Editing a minibinder against a probable chorismate pyruvate-lyase

A phenylalanine on an exposed strand marked the site on the target, a probable chorismate pyruvate-lyase from Pseudomonadota. Nearby lay leucines and a helical region bearing an isoleucine and arginines.

Target sequence: MNAAQLSDWHPAPSSISPRARGWLQNRGSLTQLIQRRCCSEFSVKPVFQSLATVCDDELAVMNLRRDELALVREVYLYCGETPVVFAHSVVARKHLRGAWRSLIGLGNKSLGTVLFTNPVVKRTPLRFKKLTAAHPLFSRACRKLRVQPGNLWARRSLFTLHGQSILVTEVFLPSILELA

Starting binder, 63 residues: NEEEEEEITELLREAIEKNFFVNKEDAEYFVEKLFEVGDIDEEFYEELMELVEELYAEIERRQ

Here is the predicted structure of the unmutated complex.
Amino acid sequence: MNAAQLSDWHPAPSSISPRARGWLQNRGSLTQLIQRRCCSEFSVKPVFQSLATVCDDELAVMNLRRDELALVREVYLYCGETPVVFAHSVVARKHLRGAWRSLIGLGNKSLGTVLFTNPVVKRTPLRFKKLTAAHPLFSRACRKLRVQPGNLWARRSLFTLHGQSILVTEVFLPSILELA
Amino acid sequence: NEEEEEEITELLREAIEKNFFVNKEDAEYFVEKLFEVGDIDEEFYEELMELVEELYAEIERRQ
């Protein structure tokens, strides 16, 4: 792995406030943490679910070639009408096997339901990256923002469930620091 | 082959009816990706795109 790839996702975020660190490095349920800190109604808004190619920095961790497809799900987590997290989830198509019809039967809640309802999950350590306009997830995360920031902190980890890997990347939007 | 094409058609129909895709554009993207990677040929791609159009039009009429 070359030096540029090693510097892209790091074991710890650097040069961040204690408040931002408390969000980024919390190993518990992000949804539950948001719900506890949101004084308004919490909601999940799906914005994309289909087959897609993955980001370049997802290939190695997912063991994918550039032309291989994955099931990609993108959602915003909201507190009231304010988006606080953009989540990007990837499951390699080649690992779905016969699960397609079960996933389709859950509708647009499919990946979210699997992640929240399955107690058997092995999770890799969190890795962190400061995203800029050079990263494809930056523009996707910013679509619901009125003012585009210069950068956004993201974290990701690989969940393993019954031999299948799900890469979950969570992009923390500026408004999350304003929660209680 | 015909068995594989029937399976893809039924999968796409069920996915649209169950609201698996967030919107029509996500369903079109699904078909486009299958074509781009060579899973389906141009003739079947056109058939699936017509099916997407028909099914979403039907959903709109029921609302």

All structures and effects described here were predicted rather than measured, and real binding may differ.

1. The first design changed binder leucine 11 to glutamate, tyrosine 29 to arginine and glutamate 50 to arginine. Leu11 had touched target Trp100 and Ile104, Tyr29 had touched Phe48 and Ala52, and Glu50 had no steady partner. The predicted effect was negative relative to the starting binder, which remained the reference, or best design so far. Glu11 paired with target Arg101, but binder Glu14 lost its own salt bridge there, and Arg29 missed Ala52. Hydrophobic contact seemed to have been given up for little electrostatic gain.

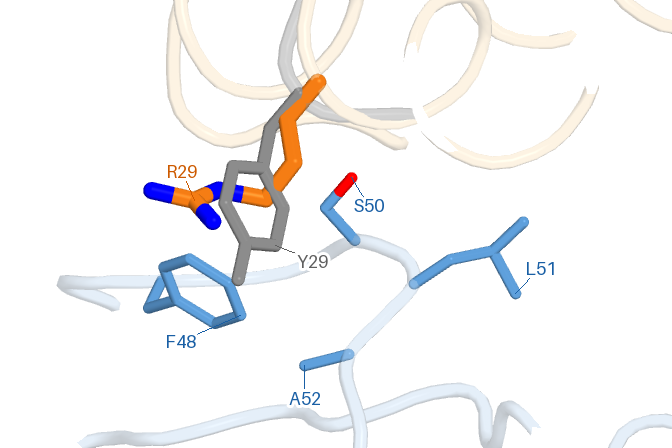
Tyrosine 29 to arginine near target Phe48, Ser50 and Ala52, with the old side chain gray, the new one orange and target residues blue. These views use one predicted model apiece and draw its polar contacts as dashes; a bond that most other predictions lack is treated as absent in the text.

2. Phenylalanine 20 to leucine was combined with phenylalanine 30 to tyrosine. From a binder loop, Phe20 had reached target Gln49, Leu71, Leu103, Ile104 and Gly107, while Phe30 in helix 2 had met Leu51 and hydrogen-bonded through its backbone to Ser50. The pair was predicted to weaken binding greatly. Leu20 kept a backbone bond to Gln49 but rested only against Leu71, suggesting it was too small, and Tyr30 lost the Ser50 bond.

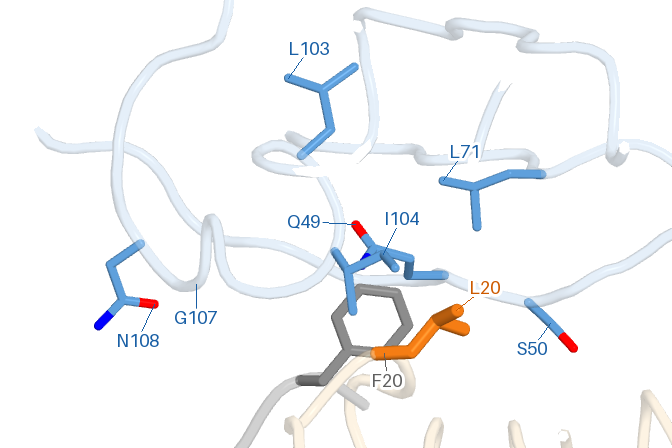
Phenylalanine 20 to leucine among target Gln49, Leu71, Leu103 and Ile104.

3. In helix 2, tyrosine 29 went to leucine and lysine 33 to glutamate. Tyr29 had covered target Phe48 and Ala52, and Lys33 had lain against Leu69. These edits were predicted to be highly deleterious. Leu29 retained only Phe48, while Glu33 touched Leu51 and Leu69. Losing the ring, or placing a carboxylate beside leucines, could explain the cost.

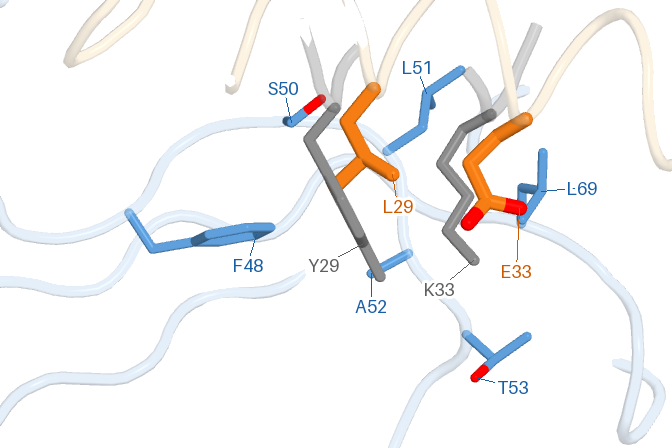
Tyrosine 29 to leucine and lysine 33 to glutamate near target Phe48, Ala52 and Leu69.

4. Next came glutamate 14 to serine and phenylalanine 30 to valine. Glu14 in helix 1 had paired with target Arg101 and touched Ile104, and Phe30 had engaged Ser50 and Leu51. The predicted effect was strongly negative. Ser14 merely grazed Ile104, Val30 lost the Ser50 bond, and the salt bridges to target Arg101 and Arg93 disappeared. These polar losses probably contributed, though either edit could have been responsible.

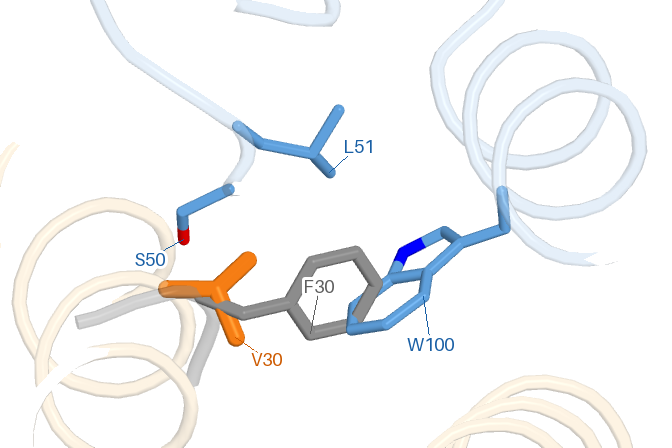
Phenylalanine 30 to valine beside target Ser50, Leu51 and Trp100.

5. Tyrosine 29 to asparagine and aspartate 39 to tryptophan replaced the ring over target Phe48 and Ala52 and the loop charge paired with Arg93. The combination was predicted to be severely damaging. The binder could no longer be placed reliably, so any explanation, such as losing a hydrophobic and a charged anchor together, remained conjecture.

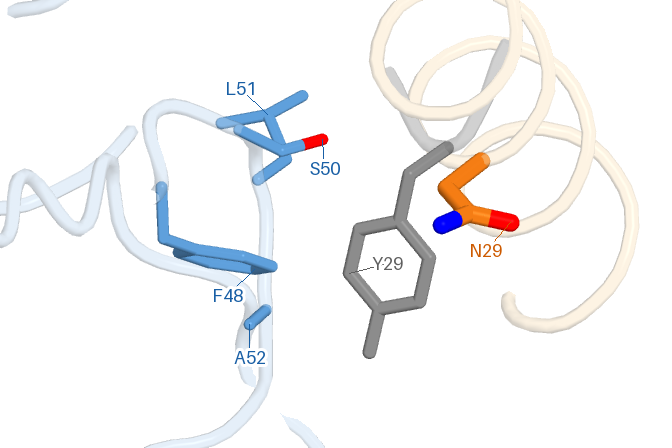
Tyrosine 29 to asparagine with target Phe48, Ser50 and Ala52.

6. Lysine 18 to alanine accompanied aspartate 26 to threonine. Lys18 had only brushed the target around Ile104, whereas Asp26 in helix 2 had touched Phe48 and hydrogen-bonded to Ser50 and the Gln49 backbone. Binding was predicted to weaken sharply. No trustworthy arrangement of the complex emerged. Branched threonine may have fitted poorly against the strand, but that edit was not tested alone.

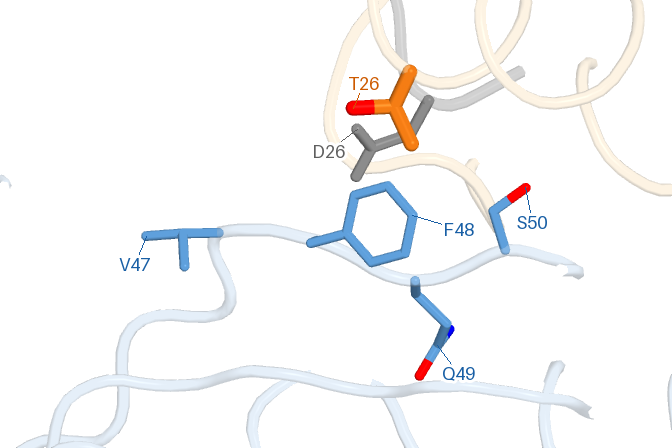
Aspartate 26 to threonine with target Phe48, Gln49 and Ser50.

7. This design changed alanine 15 to leucine, aspartate 26 to leucine and phenylalanine 30 to glutamate. Ala15 had touched target Ile104, and the other two had lined the strand from Phe48 to Leu51. The set was predicted to be very deleterious. The binder's position became uncertain, perhaps because a hydrogen-bonding side chain had turned nonpolar while a nonpolar one had gained a charge.

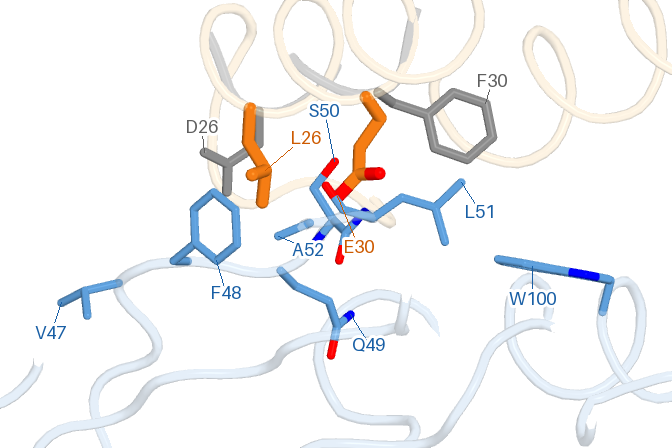
Phenylalanine 30 to glutamate and aspartate 26 to leucine, overlaid on the reference pose near target Phe48, Gln49 and Leu51.

8. Phenylalanine 30 to methionine was paired with lysine 33 to glutamine. The former residue had contacted target Ser50 and Leu51, the latter Leu69. The edits were predicted to be beneficial, and this design became the reference. Met30 preserved the Ser50 bond and Leu51 contact, Gln33 added Ala52, and binder Leu34 reached Leu69. Flexible, uncharged side chains may have let helix 2 settle more closely.

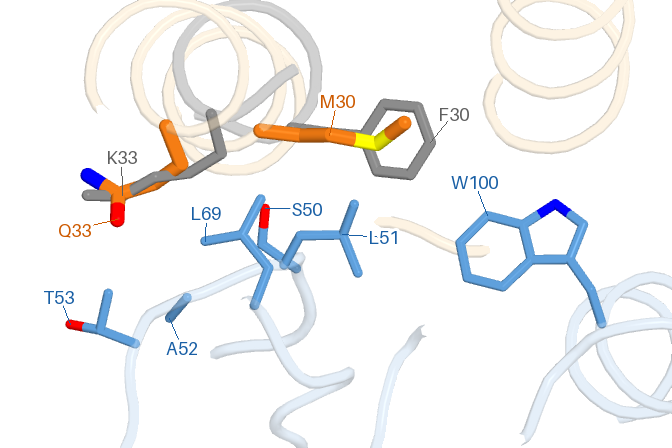
Lysine 33 to glutamine and phenylalanine 30 to methionine near target Leu51, Ala52 and Leu69.

9. In the loop, phenylalanine 21 went to methionine and valine 22 to tryptophan. Phe21 had rested on target Ser50, and Val22 on Pro46, Val47 and Phe48. A large negative effect was predicted. The modelled placement was too doubtful to interpret, although tryptophan may have been too bulky for the space valine occupied.

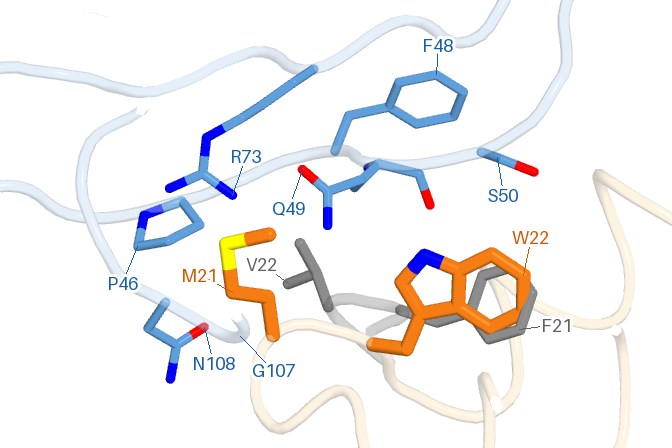
Valine 22 to tryptophan and phenylalanine 21 to methionine, overlaid on the reference pose near target Pro46, Phe48 and Ser50.

10. Leucine 11 to glutamate returned, now with tyrosine 29 to phenylalanine and aspartate 39 to glutamate. Leu11 had touched target Trp100, Tyr29 had covered Phe48 and Ala52, and Asp39 had paired with Arg93. The design was predicted to strengthen binding, so all three edits entered the reference. Phe29 and Glu39 kept their predecessors' partners, Glu11 grazed Arg93, and binder Gln33 gained a hydrogen bond to the target's Thr53 backbone. That bond may have helped. Glu11 had now appeared in both a loss and a gain, leaving its own role unclear.

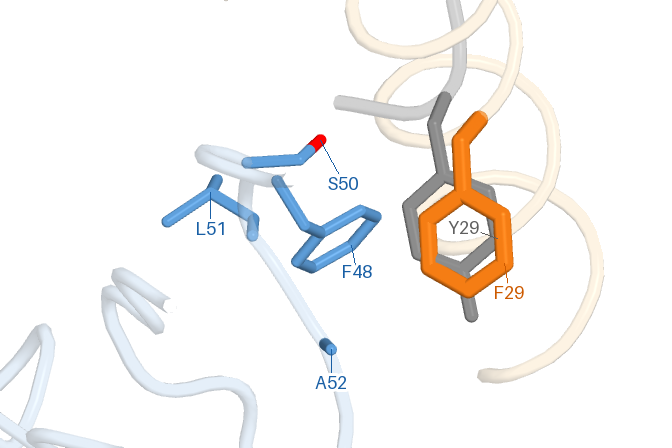
Tyrosine 29 to phenylalanine beside target Phe48 and Ala52.

11. Isoleucine 8 to aspartate came with phenylalanine 29 to tryptophan. Ile8 had scarcely reached target Arg93, while Phe29 had spanned Phe48 and Ala52. Together they were predicted to be highly damaging. Asp8 formed a salt bridge with target Arg97, but Trp29 lost Ala52, and binder Gln33 lost Ala52 and Thr53. The larger ring possibly disturbed the seating of helix 2.

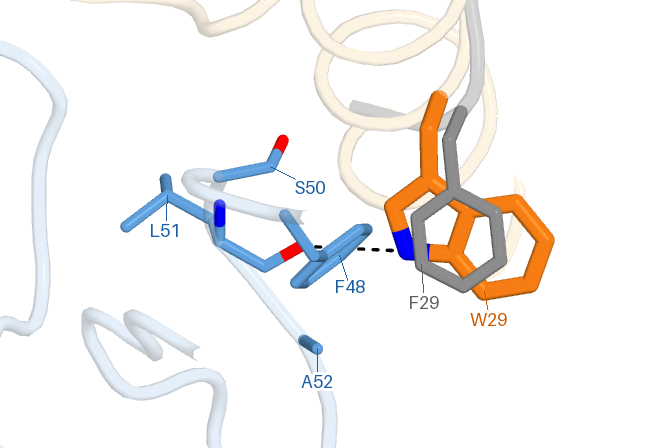
Phenylalanine 29 to tryptophan beside target Phe48 and Ala52.

12. The edits here were phenylalanine 21 to histidine, valine 22 to alanine and glutamate 39 to glutamine. The old residues had contacted target Ser50, Pro46 through Phe48, and Arg93, respectively. Binding was predicted to weaken substantially. His21 hydrogen-bonded to the Gln49 backbone, Ala22 fell short of Pro46, and Gln39 held Arg93 by a hydrogen bond alone. The new bonds apparently could not repay the lost packing and charge pairing.

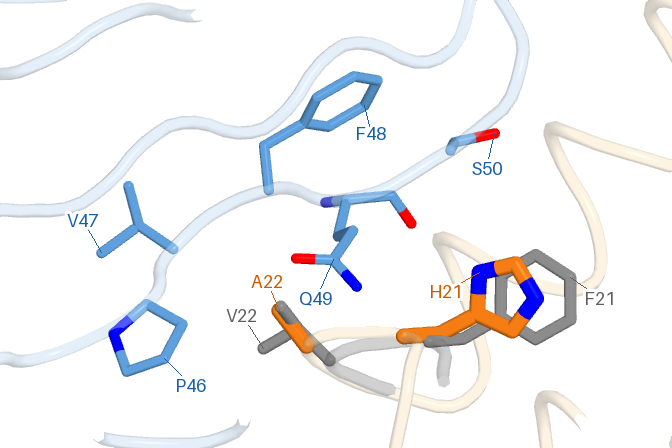
Valine 22 to alanine and phenylalanine 21 to histidine along target Pro46 through Ser50.

13. Alanine 15 to phenylalanine and asparagine 19 to glycine altered two residues that by now lacked steady target contacts. The pair was predicted to be advantageous and was carried into the reference. Phe15 reached from helix 1 to target Leu51 and Ile104, Gly19 brushed Ile104, and binder Phe20 and Val22 extended their strand contacts. The ring plausibly filled a gap between the target's strand and helix, while glycine may have eased the loop's turn.

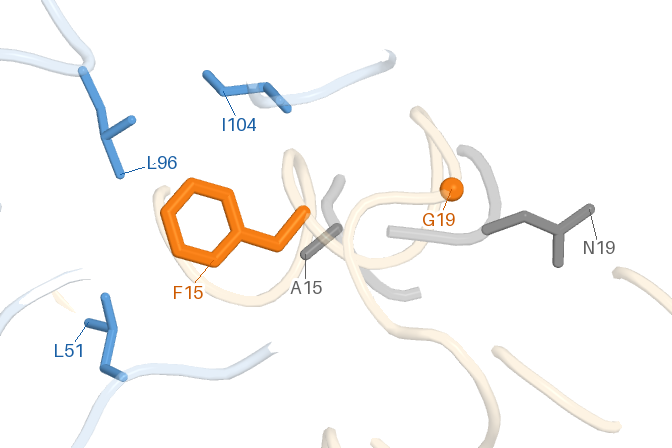
Alanine 15 to phenylalanine and asparagine 19 to glycine near target Leu51, Leu96 and Ile104.

14. Phenylalanine 20 to tryptophan was tried with methionine 30 to isoleucine. Phe20 had lain among target Gln49, Ser50, Leu71 and Ile104, and Met30 against Ser50 and Leu51. The predicted effect was heavily negative. Both replacements kept those partners, though binder Phe15 lost Leu51. The contacts did little to explain so large a decline.

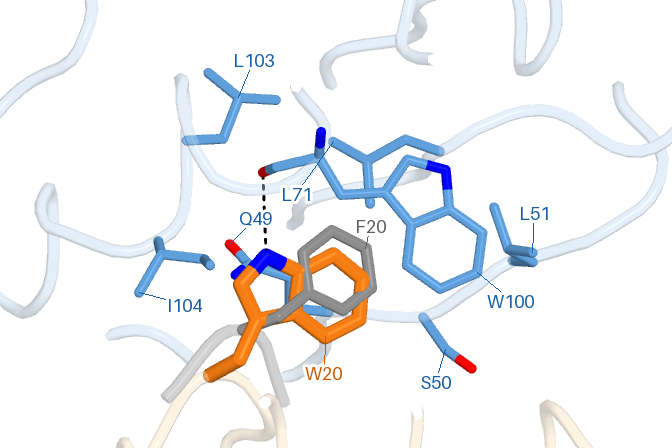
Phenylalanine 20 to tryptophan among target Gln49, Ser50, Leu71 and Ile104.

15. Another design changed phenylalanine 21 to proline and methionine 30 to alanine. Both had contacted target Ser50, and Met30 also Leu51. It was predicted to be deleterious. Pro21 left Ser50 and only skimmed Gln49, whereas Ala30 kept the same partners. The smaller side chains presumably buried less surface.

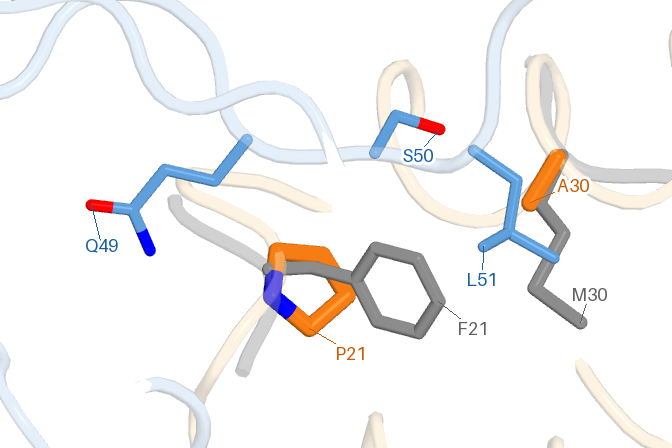
Methionine 30 to alanine and phenylalanine 21 to proline near target Gln49, Ser50 and Leu51.

16. Binder aspartate 26 went to asparagine and glutamate 46 to aspartate. Asp26 had engaged target Phe48, Gln49 and Ser50, while Glu46 in helix 3 had no steady partner. The edits were predicted to be about neutral, and the reference stood. Asn26 reproduced the old contacts, suggesting that shape and hydrogen bonding mattered more here than charge.

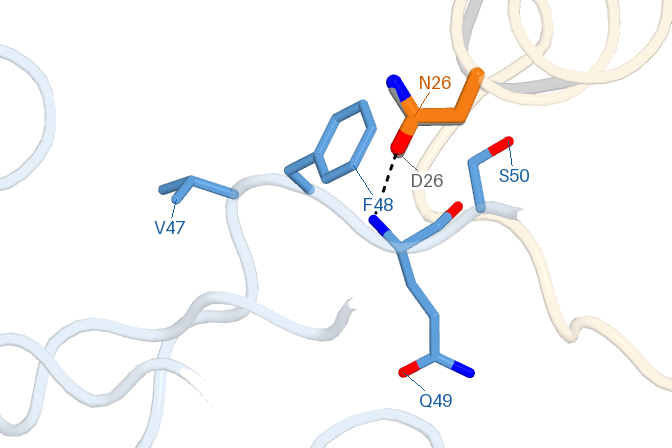
Aspartate 26 to asparagine with target Phe48, Gln49 and Ser50.

Design 13 was the best overall, with a confidently modelled interface and a large predicted advantage over the start. It carried Glu11, Phe15, Gly19, Phe29, Met30, Gln33 and Glu39, and in this complex both Glu11 and Glu39 paired with target Arg93.

Final sequence: NEEEEEEITEELREFIEKGFFVNKEDAEFMVEQLFEVGEIDEEFYEELMELVEELYAEIERRQ

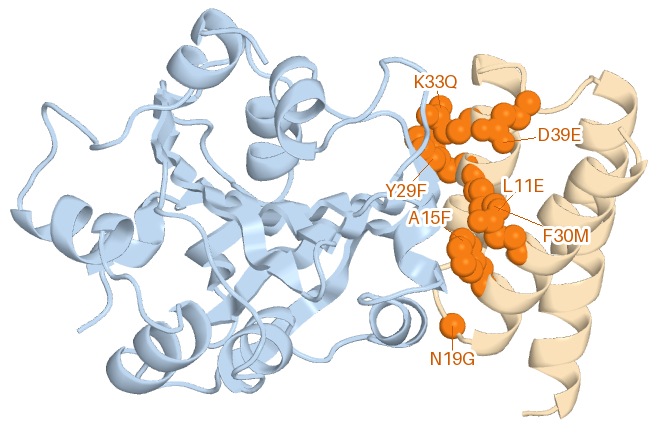
The whole final complex, with the target pale blue, the binder pale orange and side chains differing from the start as orange spheres.

The predictions favored a binder that followed the target strand around Phe48 while reaching across to Ile104, although grouped edits left each preference an inference. The favored binder had phenylalanines at 15 and 20 to bridge those surfaces, Phe21 and a compact Val22 along the strand, and Phe29 over target Phe48 and Ala52. Aspartate or asparagine suited binder position 26, methionine 30 and glutamine 33, all hydrogen-bonding along the strand through side chain or backbone. Acidic residues at 14 and 39 complemented target Arg101 and Arg93. The predictions disfavored designs with tryptophan at 20, 22 or 29, smaller residues at 20 to 22, no ring at 29, threonine or leucine at 26, branched or polar replacements at 30, or no negative charge at 14 or 39.